# Reshaping a nanobody against chorismate mutase

The target is chorismate mutase: MIAIRGAITVNVDSKEAILEGTELMLRTIIEENNLNDDEIISIVFSATKDLTQIYPAVAARNLGITCASLLCVQEMYVAESLAKCLRILMHVEKNLLQKDIKHVYLRDAKILRPDLTKKG

The starting nanobody, numbered sequentially like the target: DVQLVESGGGLVNPGGSLRLSCAASGRTFSERAYGWFRQAPGKEREFVVAILPTGITYDAVSLEGRFTISRDNAKNTVYLQINSLRPEDTAVYYCASTSETRRIRLRNEEVYDYWGQGTLVTVSS

The two are predicted to dock like this:
């Protein structure tokens, strides 16, 4: 069992922005790690409290993710932390080496783990 | 039984644009999803973009939105618009058809049961 992390920011608290950002993050994780639907065991989504218009998990359903268990939570508030931030923790059953896992940090979320984004 | 014929390939300059066409036979065109795949010399065939009967699309993130699929149900034709062409886009481009309805599955070539012969796009270096 392998765990993959993702994060992205959106510009505005709207259904459209939350879904678009979550979908981009999910697609990027799936494509960079070559994942199939049945390999994804669970996805925990978090959103900062300034994102209120829709559950990010709706983006996973819109992509046709049917096997994974989905949970949405509110990100713990921390003063002066990154705003309008969507995160995921994805658990995967696939024959992957831990060193070959590609975590995904997009847009302003790149500041969270610049050493882990797209190596090279 | 579906037959797919691609056309529109050719030689283009870097930064240019090109539109490929895929003519599909059969009365079930409007009920099927279509995808574009490509195979560069010496490489495995890779997913480019796909479209559901509903018009909803799914594209490869690595291609940075430069590839746009559309469909014309009246003409039984699928199009691939390729913008900002780069030398690494040189490949044979294939049109394919499937009854799959889930977007995430459309990137998997195993779900496609009908394939065209391909059309060559060459981007000069």
């Amino acid at each position: 069992m392998i765990a993959i992390r993702g994060a992205i920011t959106v510009n505005v608290d709207s259904k459209e922005a939350i879904l678009e950002g979550t979908e981009l993050m999910l697609r990027t994780i799936i494509e960079e790690n070559n994942l199939n639907d049945d390999e994804i065991i669970s996805i925990v989504f978090s959103a900062t409290k300034d994102l209120t218009q829709i559950y990010p998990a709706v983006a996973a359903r819109n992509l046709g993710i049917t096997c994974a268990s989905l949970l949405c939570v509110q990100e713990m508030y921390v003063a002066e932390s990154l705003a309008k931030c969507l995160r995921i923790l994805m658990h995967v059953e696939k024959n992957l080496l831990q060193k070959d896992i590609k975590h995904v940090y997009l847009r302003d979320a790149k500041i969270l783990r610049p050493d882990l984004t797209k190596k090279g | 039984d579906v037959q797919l014929v691609e056309s529109g390939g050719g030689l283009v300059n870097p930064g240019g644009s090109l539109r490929l066409s895929c003519a599909a036979s059969g009365r079930t065109f409007s009920e099927r999803a279509y995808g574009w795949f490509r195979q560069a010399p010496g490489k495995e065939r890779e997913f480019v973009v796909a479209i559901l009967p509903t018009g909803i699309t799914y594209d490869a993130v690595s291609l940075e939105g430069r590839f746009t699929i559309s469909r014309d149900n009246a003409k039984n034709t699928v199009y691939l618009q390729i913008n900002s062409l780069r030398p690494e886009d040189t490949a044979v481009y294939y049109c394919a058809s499937t009854s799959e309805t889930r977007r995430i599955r459309l990137r998997n070539e195993e779900v496609y049961d009908y394939w065209g012969q391909g059309t060559l796009v060459t981007v000069s270096s």

Every structure and binding effect here is a computer prediction, not a measurement.

## The CDR3 and CDR2 contacts

Would R103->N + I104->W disrupt binding? In the binder's CDR3, R103 forms a salt bridge with target E23 and leans on L63. I104 nestles among target I30, D37, L63, G64 and I65, its backbone hydrogen-bonded to that of L63. Yes, predicted binding is badly disrupted, with no reliable docking. Tryptophan may be too bulky here, though asparagine also gives up the charge.

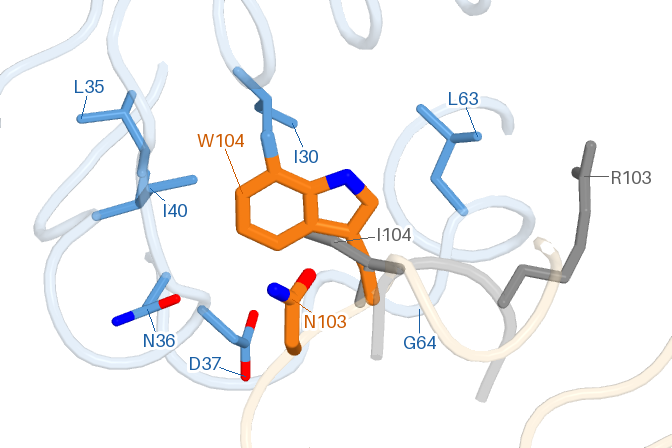
R103->N + I104->W near target I30, D37 and L63, with old side chains gray, new ones orange and target residues blue. Here and below, any dashes link polar atoms that lie close in one sampled model; the text follows the consensus of the predictions, so the two can differ.

Does Y58->T hurt or help? This CDR2 tyrosine rests against target R27 and L63. It hurts predicted binding greatly. Threonine only grazes R27, probably too short to cover the same surface, and binder R103 now lies near that like-charged arginine.

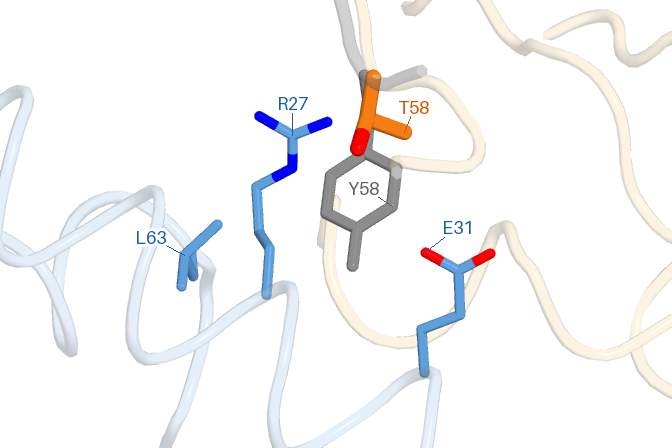
Y58->T beside target R27, E31 and L63.

R107->Y: keep or toss? This CDR3 arginine lies against target I30 and hydrogen-bonds to the L35 backbone. Toss; modelled binding worsens. Tyrosine preserves both contacts and reaches target E31, which also gains a hydrogen bond from binder Y58. But Y58 leaves target L63, and binder I104 leaves G64 and I65, suggesting that the ring disturbs the neighbouring fit.

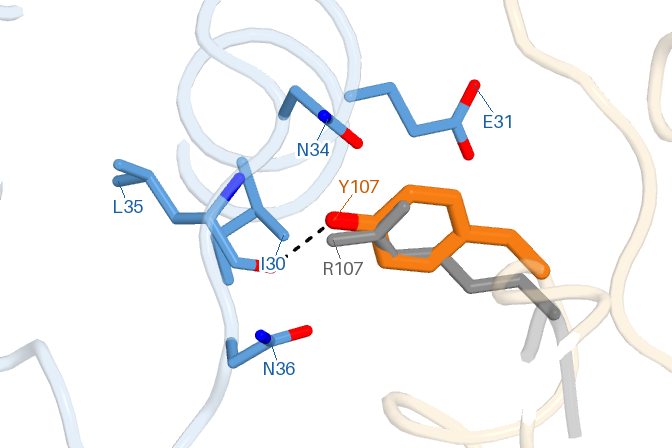
R107->Y beside target I30, E31 and L35.

Does Y58->M + I104->T + R107->K reduce affinity? The original residues cover target R27, I30 and the stretch around L63. Yes, predicted affinity drops sharply, and no dependable complex emerges. Losing a ring, some hydrophobic surface and arginine's hydrogen-bonding head together could be too much, but their shares are unknown.

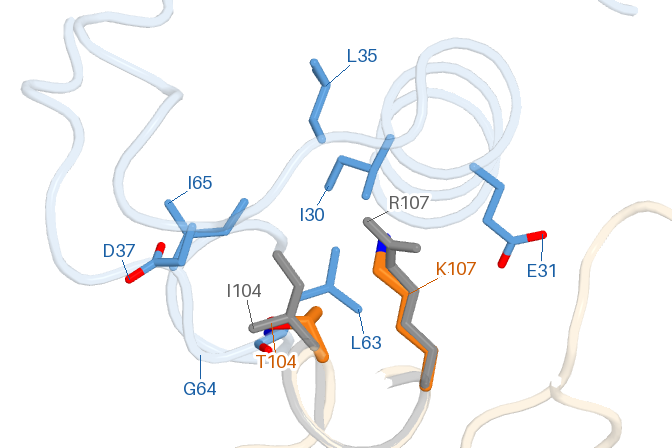
I104->T and R107->K, overlaid on the earlier design's pose, near target I30, L35 and L63.

Would R103->K + I104->P disrupt binding? These residues supply the salt bridge to target E23 and the backbone bond to L63. Yes, severely: the prediction finds no convincing placement. Lysine retains the charge, so proline, which is rigid and has no backbone NH, is the likelier suspect.

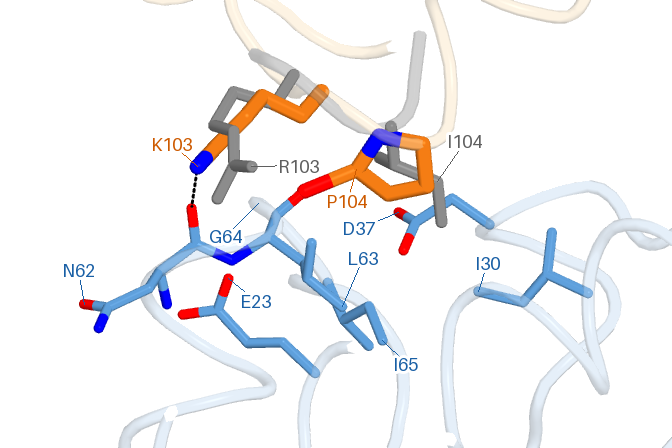
R103->K + I104->P near target E23, I30 and L63.

## CDR1 and the edges of the interface

Does R32->Y hurt or help? This CDR1 arginine makes no lasting contact with the target. Neither; predicted binding is about the same. Tyrosine also stays clear of the target, which probably explains the indifference. The starting design remains the incumbent, the best so far.

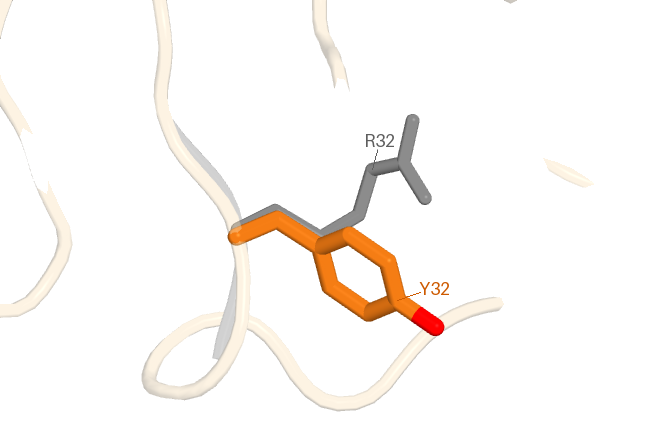
R32->Y, with no target residue near enough to draw.

Y58->W + T98->S + N108->R: keep or toss? Y58 touches target R27 and L63, while in CDR3, T98 has no regular partner and N108 only brushes target N36. Keep; predicted binding improves, and this mutant becomes the incumbent. W58 extends to target I30, R108 lies against N36 and hydrogen-bonds to it, and S98 stays out of contact. Binder R103 gains a bond to the target's N62 backbone, while R102 and I104 lose some packing. The broader ring and longer arginine both plausibly help, but neither is tested alone.

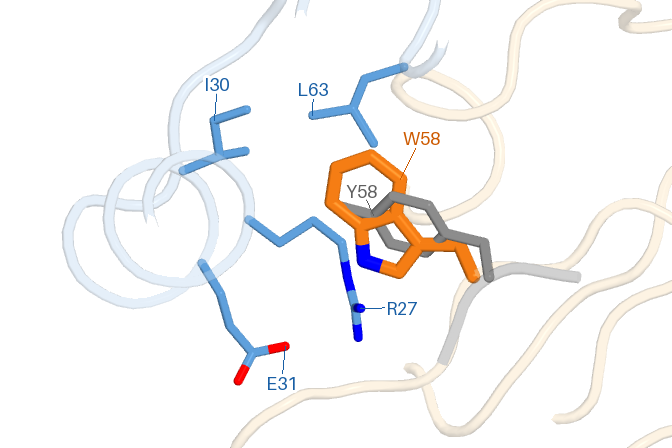
Y58->W beside target R27, I30 and L63.

## Around the target's L63 and its neighbouring loop

Does D59->S + I104->P reduce affinity? CDR2's D59 holds target R27 through a salt bridge and a backbone hydrogen bond, and I104 bonds to the L63 backbone. Yes, computed affinity falls steeply, leaving no trustworthy binding mode. Serine cannot pair charges and proline constrains the backbone, so either could be responsible.

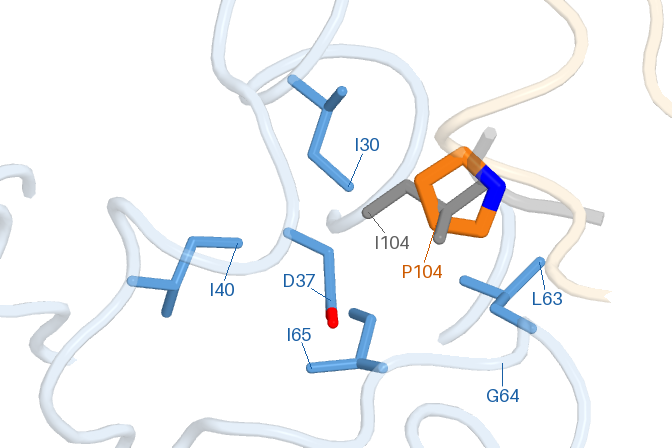
I104->P among target I30, D37, L63 and G64.

Would R102->Q + I104->L disrupt binding? CDR3's R102 forms a salt bridge with target D37 and a hydrogen bond with T66, beside I104's niche. Yes, predicted binding suffers heavily. Q102 merely skims D37 and G64. L104 keeps target I30 and D37 but loses G64, I65 and the L63 backbone bond, and binder R103 parts from E23. Lost charge or leucine's different branching may unseat the loop.

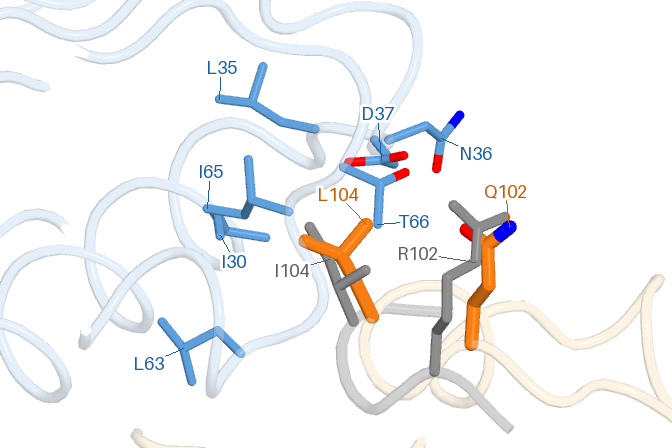
R102->Q + I104->L near target I30, D37, L63 and T66.

Does W58->Y + I104->M hurt or help? W58 spans target R27, I30 and L63, while I104 reaches from I30 to I65. It hurts, in the prediction. Methionine reproduces isoleucine's contacts, but tyrosine falls short of I30. That suggests the larger ring matters, although methionine's flexibility could also carry a cost.

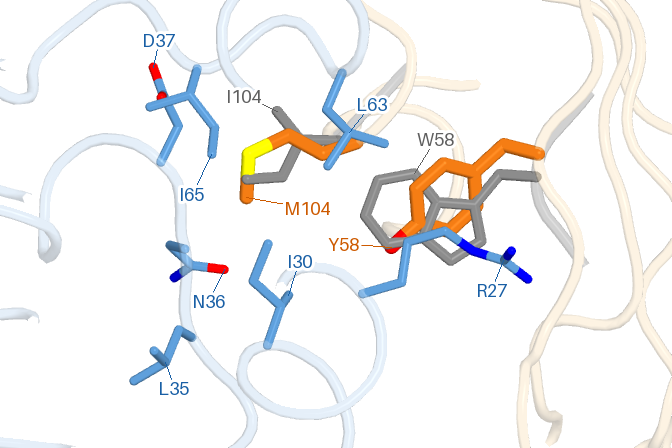
W58->Y + I104->M near target R27, I30 and L63.

R103->L: keep or toss? The arginine now engages target E23, the N62 backbone and L63. Keep; modelled binding improves, giving a new incumbent. Leucine retains only L63, while binder R102 settles against target G64 and T66 and binder R107 loses a hydrogen bond to N34. The salt bridge is evidently dispensable. A hydrophobic side chain may suit L63 better, and it removes a positive charge from the neighbourhood of target R27.

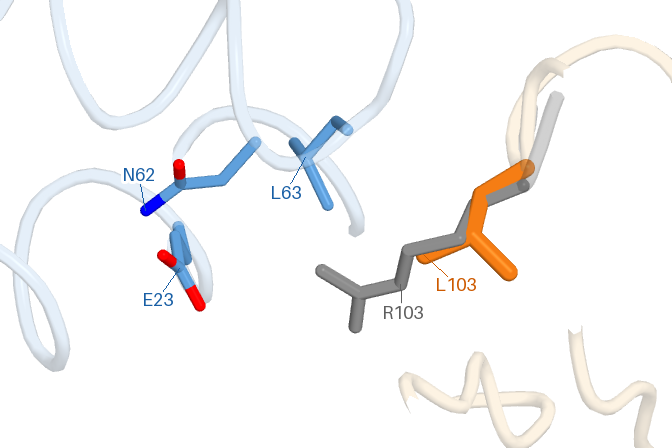
R103->L beside target E23, N62 and L63.

## Across the binding face

Does W58->M + R105->A + R108->F reduce affinity? W58 covers target R27, I30 and L63 and hydrogen-bonds to E31. In CDR3, R105 just brushes target D37, and R108 bonds to N34, L35 and N36. Yes, expected affinity plunges, and the complex cannot be placed with confidence. Phenylalanine cannot supply those bonds and methionine lacks tryptophan's broad face, both plausible causes.

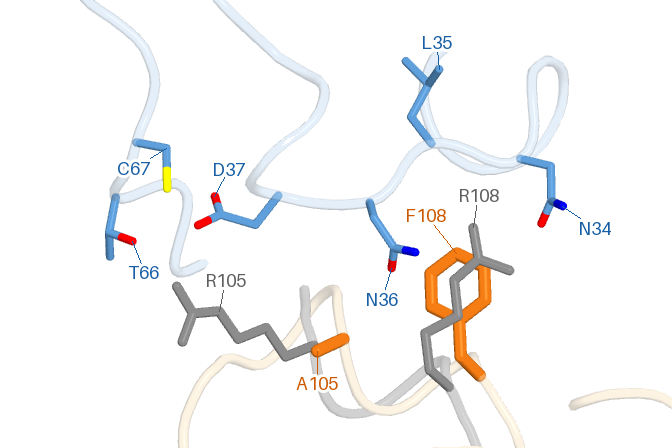
R105->A and R108->F near target N34, N36 and D37.

Would R102->Y + I104->V disrupt binding? R102 lies along target G64 and T66, hydrogen-bonding to the latter, and I104 reaches I65. Yes, predicted binding weakens. Tyrosine keeps the packing without the hydrogen bond, and the shorter valine keeps the L63 backbone bond but misses I65. Either loss might account for the decline.

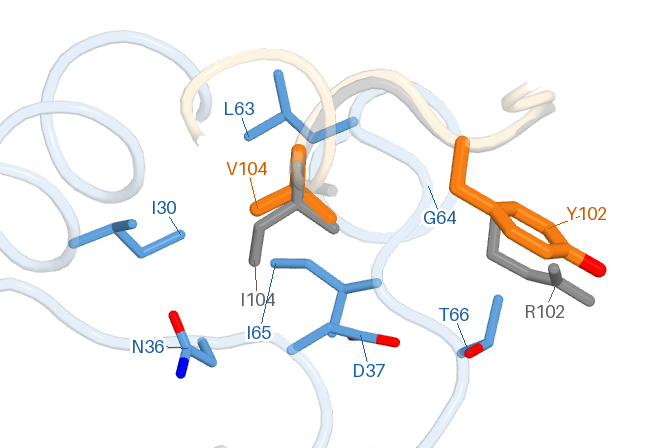
R102->Y + I104->V near target G64, I65 and T66.

Does A33->S + I56->S hurt or help? CDR1's A33 has no persistent target contact, and CDR2's I56 only grazes target N62. It helps predicted binding, and this mutant takes over as the incumbent. Neither serine holds a contact with the target, so the interface offers no explanation for the gain.

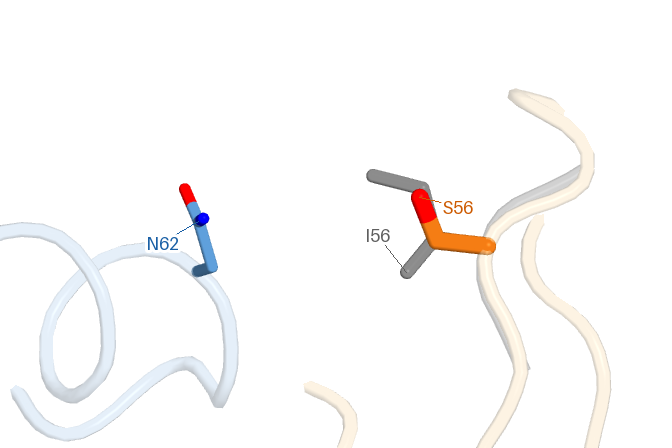
I56->S near target N62.

L103->G + R108->N: keep or toss? L103 sits against target L63, and R108 against N36. Toss; computed binding is far worse. Glycine makes a backbone hydrogen bond to L63 but has no side chain to cover it, asparagine scarcely reaches N36, and binder R102 loses its packing against target T66. Less contact surface and a floppier loop are likely contributors.

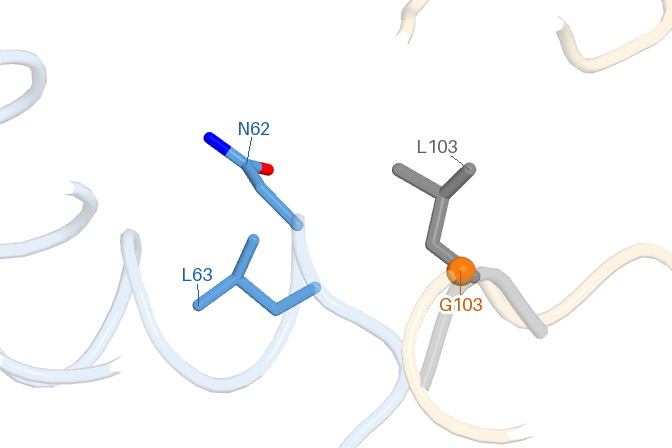
L103->G beside target N62 and L63.

Does W58->Q + L103->I + R107->M reduce affinity? Together the incumbent's residues touch target R27, I30, E31, L35 and L63. Yes, predicted affinity collapses, with no credible docked arrangement. Losing the ring or arginine's hydrogen-bond donors could explain it, though isoleucine's branching cannot be ruled out.

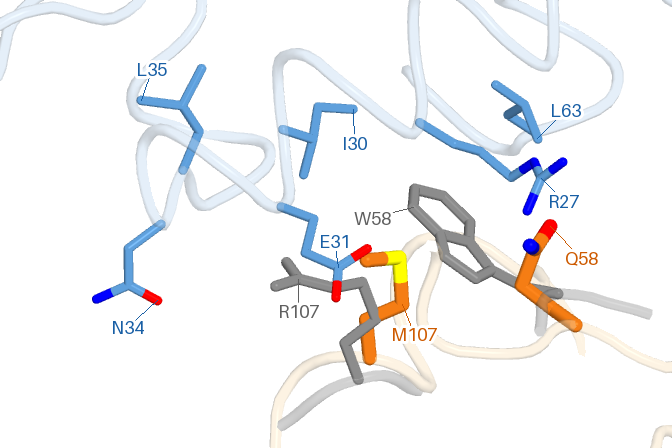
W58->Q and R107->M near target R27, I30, E31 and L35.

Would R107->G disrupt binding? The arginine stretches over target I30 and E31 to hydrogen-bond with the L35 backbone. Yes, modelled binding deteriorates sharply. Glycine makes no stable contact, and although binder I104 gains target I65, R102 loses its packing against T66. Since tyrosine also did worse here, the site seems to favor a long, flexible hydrogen-bond donor.

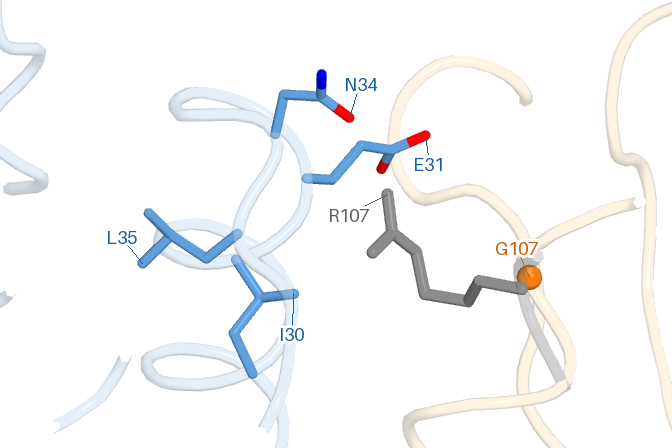
R107->G beside target I30, E31 and L35.

## What the target wants

The best design carries A33->S + I56->S + Y58->W + T98->S + R103->L + N108->R. It is predicted to bind far better than the start, with a confidently modelled interface.

Its sequence is: DVQLVESGGGLVNPGGSLRLSCAASGRTFSERSYGWFRQAPGKEREFVVAILPTGSTWDAVSLEGRFTISRDNAKNTVYLQINSLRPEDTAVYYCASSSETRLIRLRREEVYDYWGQGTLVTVSS

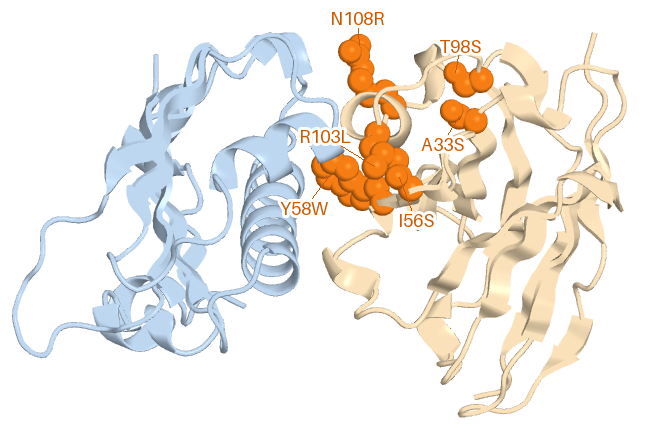
The final complex, with the target pale blue, the binder pale orange and side chains that differ from the start as orange spheres.

The predictions favor a large aromatic at binder position 58, with tryptophan covering target R27, I30 and L63 and hydrogen-bonding to E31. Next door, binder D59 pairs with target R27, and framework V61 meets target L24, R27 and E31. Neither is tested alone, but their contacts argue for keeping an acid and a small hydrophobic residue there.

In CDR3, they favor leucine over arginine at 103, against target L63. Isoleucine looks safest at 104, touching target I30, D37 and G64 with its backbone bonded to L63. Every mutant altering it does worse, though always alongside other replacements. Arginine is preferred at 107, for target I30, E31 and the L35 backbone, and more tentatively at 102, for G64 and T66, and 108, for N36.

The predictions argue against shrinking binder positions 58 or 107, or putting proline or a bulky ring at 104. Above all, more contacts need not mean a better design: here, trading a salt bridge for a simple hydrophobic contact improves the modelled binding.